Biochemist: Which surface of human RNA-binding protein 12 (RBM12) does this antibody Fv cover? Numbering runs sequentially along each chain.

Target: FCVYLKGLPFEAENKHVIDFFKKLDIVEDSIYIAYGPNGKATGEGFVEFRNEADYKAALCRHKQYMGNRFIQVHPITK

Starting design: VH: QVQLVQSGAEVKKPGASVKVSCKASGYTFTSYYMNWVRQAPRQGLEWMGAIQPSEGETLYAQKFKDRVTMTRDTSTSTVYMELSSLRSEDTAVYYCARSGSDTGDMYFDYWGQGTLVTVSS VL: DIVMTQTPLSLSVTPGQPASISCRSSESLLYTDDETYFYWYLHKPGQPPQLLIYLGSNRASGVPDRFSGSGSGTDFTLKISRVEAEDVGVYYCMQTIEVPYTFGGGTKVEIK

Modelled complex:
């Protein structure tokens, strides 16, 4: 049960992703924050949840805030 | 029918606090951000912050962070904005305004009628 | 904070004539979803502000088609093809790409 993240702040770290999904059963080792060819974060990321209920709850946090930017939470397709 | 009804006008002295309420009806209260926007006389619009009512998470503009507190009561579908250490430049009409959280609708689609807060000695 | 700069500060328009209002942001308002988080509001005297244009160029429900929004990135324009008496008020641009949300300084539109 994975979600795709867009709009992550330039300085986002795993701890910020964990806090954004607080109260949900997140697979912490699955957290991925993407970097572009210039070494700067692209604003993209991925994270896995241990069960379907928490995955569905994670999708409901779409457009909520991490720092001063809202985060898009999308279901992963292949 | 979505409706936002605010508490009445207030007159305060410098250094006091004011708490303005905004009662929501006609929609699922916990599914939308509630924003606060003010307008001083002959001035533009100024966003102060927002609250997501389901967990009570707040976003404050840095300018107000140390003086503003936004709260909600889900049993009455009411949002409160409290501004402390009032100054004469806080004289303004204060609006609550709803914005979306699910579809990328970050605009303010419904507004309260406004609450005039006057700060004078 | 993202600064929103509106021009002109005021307009006096003969009824039936076109009007144009510009807004420039200090940073791009284009988000990674290819949407532009930019809006226009009209604040008529004695009323709360009302939404005219959302996400760059979309007219809000009930807004007449004489209103159109255009632009991208940092430069945006609101056009009124034929100004009517009911269009009097102060027009504000706004961004929501980041907190704090910020408005332009406003453009007052009056009828000559």
């Amino acid at each position: 049960f994975c979600v795709y993240l867009k709009g992550l702040p330039f300085e986002a770290e795993n701890k910020h992703v964990i806090d954004f999904f607080k109260k949900l059963d997140i697979v912490e080792d699955s957290i991925y924050i993407a970097y572009g060819p210039n070494g700067k974060a692209t604003g993209e990321g991925f994270v896995e949840f241990r069960n379907e209920a928490d995955y569905k709850a994670a999708l409901c946090r779409h457009k909520q805030y991490m720092g001063n930017r809202f985060i898009q939470v999308h279901p992963i397709t292949k | 029918q979505v409706q936002l009804v605010q508490s009445g006008a207030e007159v305060k002295k410098p250094g006091a606090s004011v708490k303005v309420s905004c009662k929501a009806s006609g929609y699922t209260f916990t599914s939308y951000y509630m924003n606060w926007v003010r307008q001083a006389p002959r001035q533009g619009l100024e966003w102060m912050g927002a609250i997501q009512p389901s967990e009570g998470e707040t976003l404050y503009a840095q300018k107000f962070k140390d003086r503003v507190t936004m709260t909600r009561d889900t049993s009455t579908s009411t949002v409160y904005m409290e501004l402390s250490s009032l100054r004469s430049e806080d004289t303004a009409v204060y609006y609550c305004a709803r914005s979306g959280s699910d579809t990328g609708d970050m605009y303010f689609d419904y507004w309260g009628q406004g609450t005039l807060v006057t700060v004078s000695s | 904070d993202i600064v929103m700069t509106q021009t002109p500060l005021s307009l006096s328009v003969t009824p039936g004539q076109p009007a144009s209002i510009s807004c420039r942001s200090s940073e791009s308002l284009l988000y990674t979803d290819d949407e532009t988080y930019f809006y226009w509001y009209l604040h008529k005297p004695g009323q709360p502000p009302q939404l005219l244009i959302y996400l760059g160029s979309n007219r809000a429900s009930g807004v007449p088609d004489r209103f159109s929004g255009s632009g991208s990135g940092t430069d945006f324009t609101l056009k009124i093809s034929r100004v009517e008496a009911e269009d009097v008020g102060v027009y504000y641009c706004m961004q929501t790409i980041e907190v704090p949300y910020t408005f332009g300084g406003g453009t007052k539109v009056e009828i000559k």

Structural biologist: It covers a patch of strands and adjoining loops, mainly target K63 to Q72, along with K6, G7, K22 and K23. I call antibody residues heavy or light; all others are the target's. The structures are models, and every effect on binding comes from calculation rather than experiment. Each step is compared with the reference, the best design so far.

Biochemist: What does the replacement light E98→Y do?

Structural biologist: Light E98, in CDR-L3, lies against R69 and forms a salt bridge with it. The change is predicted to be neutral, so the starting design remains the reference. Tyrosine cannot keep a salt bridge, but the variant's pose is too uncertain to show whether anything compensates.

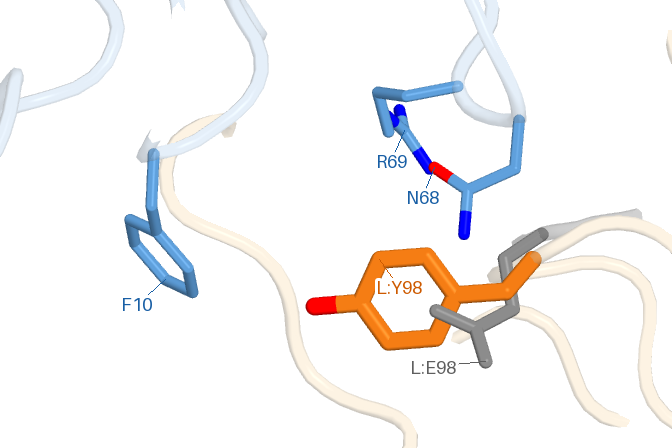
Light E98→Y, with the old side chain in gray, the new one in orange, and target F10, N68 and R69 in blue. Here and below, any dashes link polar atoms that lie close in one sampled model; the text counts only contacts that most of the models share.

Biochemist: And heavy M106→K?

Structural biologist: This CDR-H3 methionine rests against K63 and Y65. With lysine, predicted binding is far stronger, and the variant becomes the reference. The lysine hydrogen-bonds to the K63 backbone and leans on F70. Elsewhere, light D33 gains a salt bridge with K63 and light T32 a hydrogen bond to Q72, while light Y31 loses its contacts with K6 and G7. The benefit probably comes from combining nonpolar contact with a hydrogen-bond donor, which the methionine side chain lacks.

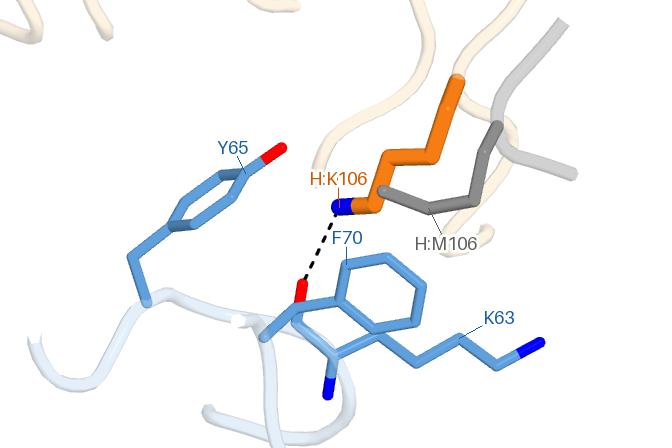
Heavy M106→K beside target K63, Y65 and F70.

Biochemist: How does light Y37→V fare?

Structural biologist: Light Y37, in CDR-L1, hydrogen-bonds to K63 and sits against F70. Predicted affinity falls sharply, so tyrosine stays. The new pose cannot be modelled reliably, but valine has no hydroxyl and is presumably too short to replace the ring.

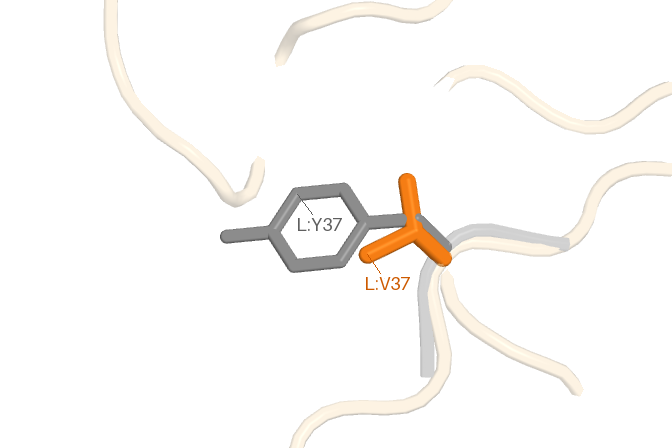
Light Y37→V, with the old binder laid onto the new pose and no target residue near enough to draw.

Biochemist: What about light V99→F?

Structural biologist: This CDR-L3 valine touches Y65 and N68, and its backbone hydrogen-bonds to that of N68. The modelled interaction gets weaker, and the reference is unchanged. Phenylalanine keeps those contacts, and light Y31 and light E98 pick up G7 and N68, respectively. However, heavy E55 and heavy E57 lose their salt bridges to K23 and K22, and heavy L59 leaves Y65. Accommodating the ring may shift the antibody at the heavy chain's expense.

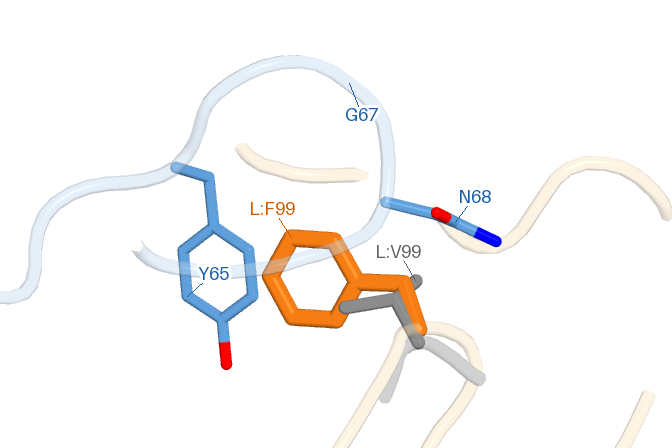
Light V99→F with target Y65, G67 and N68.

Biochemist: And light V99→L?

Structural biologist: Starting from the same valine against Y65 and N68, predicted affinity rises slightly, making this the reference. Leucine keeps the same contacts, including the backbone bond, so they don't explain the gain. It may fill the space a little better without the bulk of a rigid ring.

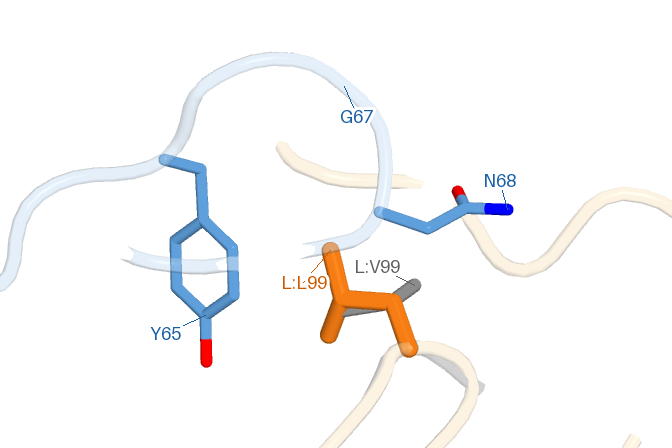
Light V99→L with target Y65, G67 and N68.

Biochemist: What happens with heavy Y33→L?

Structural biologist: In the current reference, this CDR-H1 tyrosine hydrogen-bonds to Q64. Predicted binding is about the same, and the replacement is not kept. Leucine makes no lasting target contact, and heavy K106 loses a contact with Y65. The bond to Q64 seems to add little, perhaps because water can serve instead.

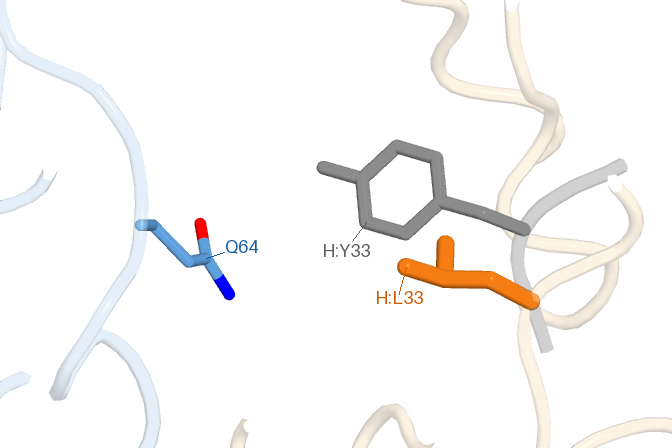
Heavy Y33→L near target Q64.

Biochemist: What does heavy A50→Q do?

Structural biologist: Heavy A50, in CDR-H2, has no consistent contact with the target. This step is predicted to be neutral, so alanine stays. Glutamine doesn't engage the target either, and a new hydrogen bond from the light T96 backbone to Y65 brings no evident benefit.

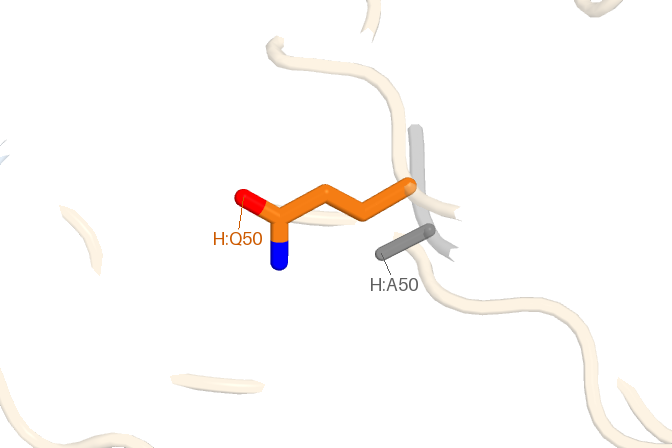
Heavy A50→Q, with no target residue close enough to show.

Biochemist: And heavy A50→N?

Structural biologist: Again the alanine has no regular contact to lose. Predicted affinity decreases, and the reference stands. Asparagine finds no steady partner on the target. Heavy Y33 settles against Q64, heavy K106 against K63, and the light T96 backbone bonds to Y65, but light Y101 loses its hydrogen bond to Y65. A short polar side chain here may disturb the arrangement around that target tyrosine.

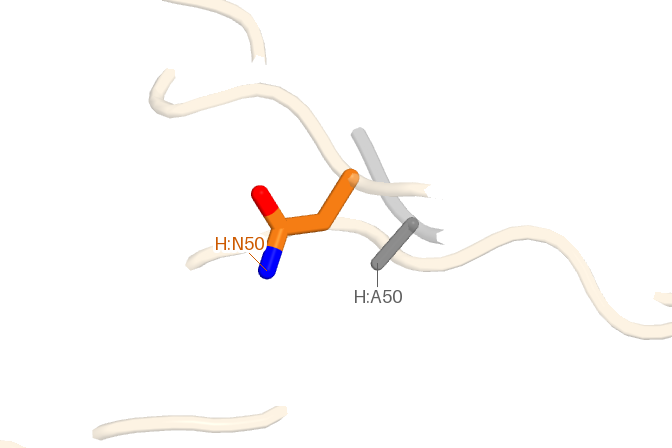
Heavy A50→N, with no target residue within drawing range.

Biochemist: What about heavy A50→M?

Structural biologist: Replacing that same unengaged alanine is predicted to be slightly beneficial, and methionine is carried forward. It reaches Y65, while heavy K106 gives up contact with that ring. A flexible, nonpolar side chain probably suits the aromatic surface better than either amide.

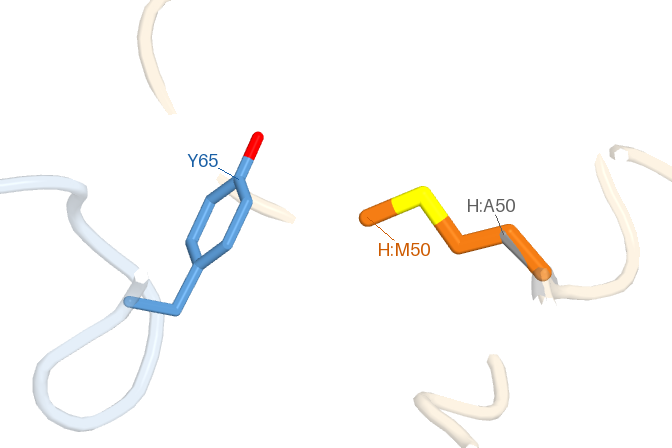
Heavy A50→M beside target Y65.

Biochemist: How does light T96→I turn out?

Structural biologist: This CDR-L3 threonine only grazes Y65 and F70. Predicted binding is far weaker, so isoleucine is not adopted. It too just brushes those rings, but its surroundings change. Heavy Y33 and the heavy S101 backbone lose hydrogen bonds to Q64, and heavy K106 leaves F70. New contacts form from heavy Y33 to Y65, heavy G104 to K63 and light Y31 to K6, apparently without compensating. I suspect the larger side chain crowds the neighbouring loops.

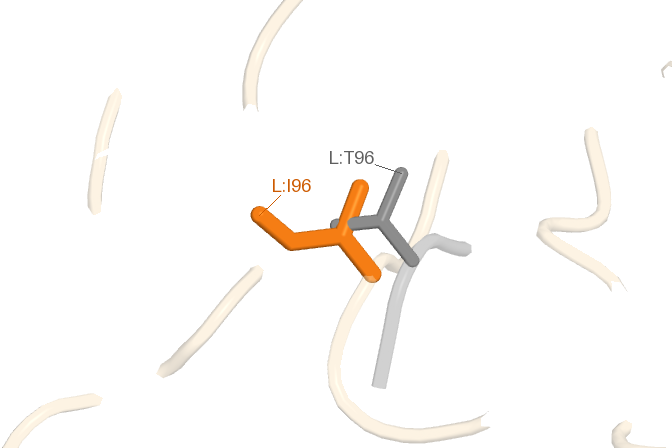
Light T96→I, with no target residue near enough to appear.

Biochemist: And light T96→S?

Structural biologist: The starting point is again threonine, skimming Y65 and F70. Predicted affinity increases slightly, and serine enters the reference. Its contacts are just as faint and offer no explanation, though a cramped site would fit both results: removing a methyl group may ease it, while extra bulk strains it.

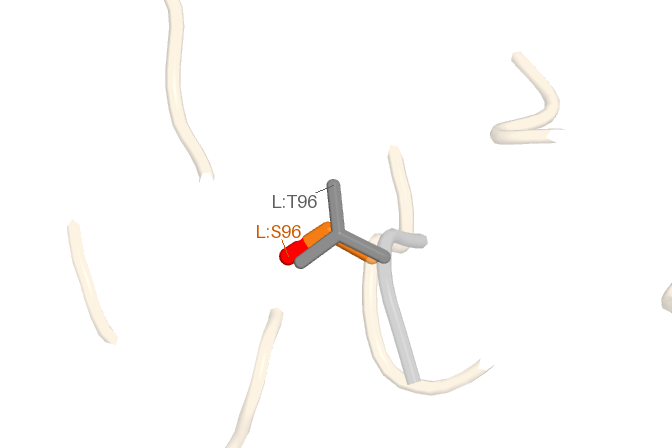
Light T96→S, with no target residue close enough to draw.

Biochemist: What does light T32→D change?

Structural biologist: Light T32, in CDR-L1, touches K6, bonds to it through its own backbone, and hydrogen-bonds to Q72. Predicted affinity holds about level, so threonine remains. Aspartate trades those contacts for a hydrogen bond to the G7 backbone, plausibly an even exchange. No salt bridge with K6 appears.

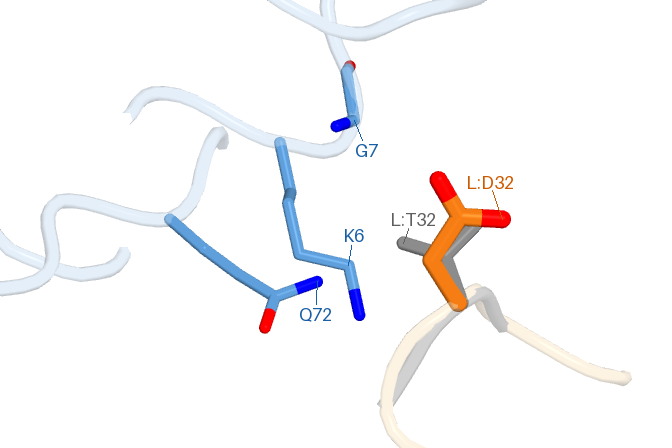
Light T32→D among target K6, G7 and Q72.

Biochemist: What about light Y31→F?

Structural biologist: This CDR-L1 tyrosine lies against F70 and Q72 and hydrogen-bonds to the F70 backbone. The modelled interaction is essentially unchanged, and the reference stays. Phenylalanine loses the hydrogen bond but keeps the ring contacts, and both it and light T32 now touch G7. The ring seems to matter more than the hydroxyl.

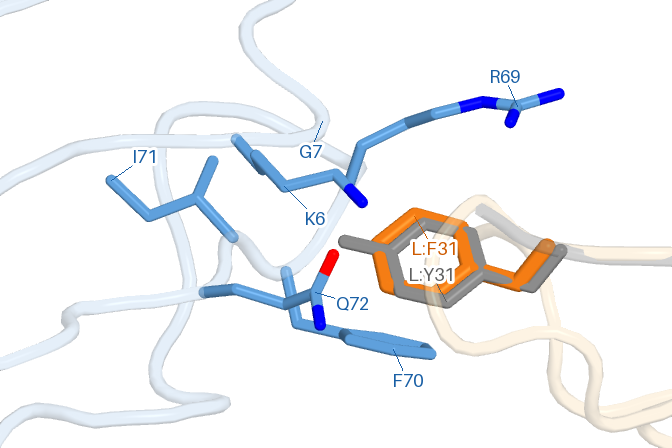
Light Y31→F with target K6, G7, R69, F70, I71 and Q72.

Biochemist: And heavy K106→W?

Structural biologist: The lysine bonds to the K63 backbone and contacts F70. This replacement is predicted to be neutral, so lysine is retained. Tryptophan preserves both interactions and also touches Q64 and Y65. The heavy D102 backbone bonds to Q64, light E27 forms a salt bridge with R69 and light D33 rests against K63, all without net gain. That suggests the position needs a donor with nonpolar reach rather than a positive charge.

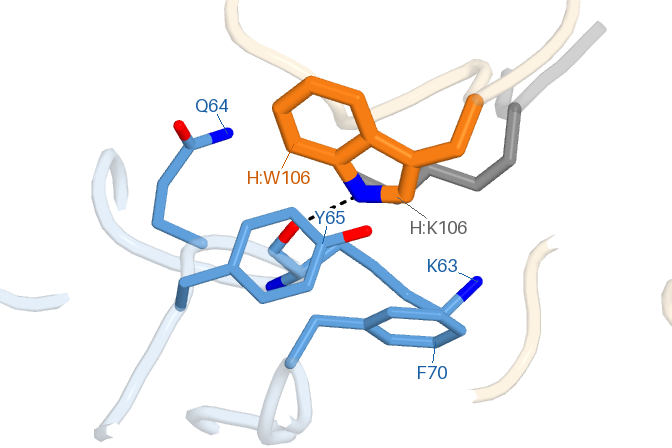
Heavy K106→W beside target K63, Q64, Y65 and F70.

Biochemist: Which design ranks best overall?

Structural biologist: The one carrying heavy A50→M/M106→K and light T96→S/V99→L. Its predicted binding is far stronger than the starting design's, and its interface is modelled with confidence.

Final design: VH: QVQLVQSGAEVKKPGASVKVSCKASGYTFTSYYMNWVRQAPRQGLEWMGMIQPSEGETLYAQKFKDRVTMTRDTSTSTVYMELSSLRSEDTAVYYCARSGSDTGDKYFDYWGQGTLVTVSS VL: DIVMTQTPLSLSVTPGQPASISCRSSESLLYTDDETYFYWYLHKPGQPPQLLIYLGSNRASGVPDRFSGSGSGTDFTLKISRVEAEDVGVYYCMQSIELPYTFGGGTKVEIK

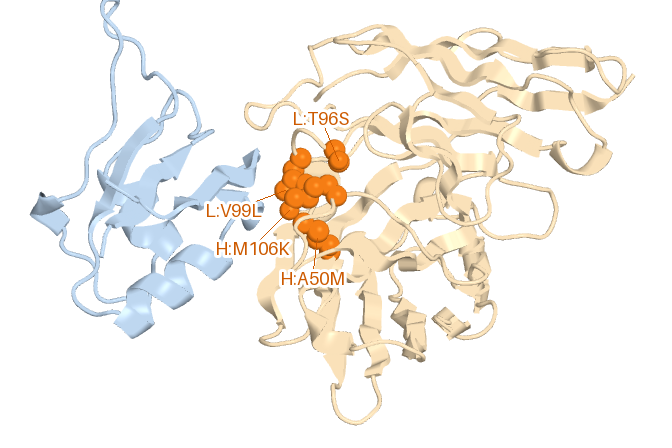
The whole final complex, with the target in pale blue, the binder in pale orange, and side chains that differ from the start as orange spheres.

Biochemist: So what does this target want from a binder?

Structural biologist: The predictions favor nonpolar contact with Y65 and F70, combined with hydrogen bonds to K63. Heavy 106 does best with a long side chain bearing a donor, lysine or tryptophan, and light 37 with tyrosine. Smaller gains come from methionine at heavy 50 and leucine at light 99, both against Y65, and from a small serine at light 96. Around these, heavy E55, light D33 and light E98 pair with K23, K63 and R69, although light 98 tolerates the replacement tried, as do light 31, light 32 and heavy 33. The predictions argue against shrinking light 37 to valine, enlarging light 96 to isoleucine, and placing phenylalanine at light 99 or asparagine at heavy 50.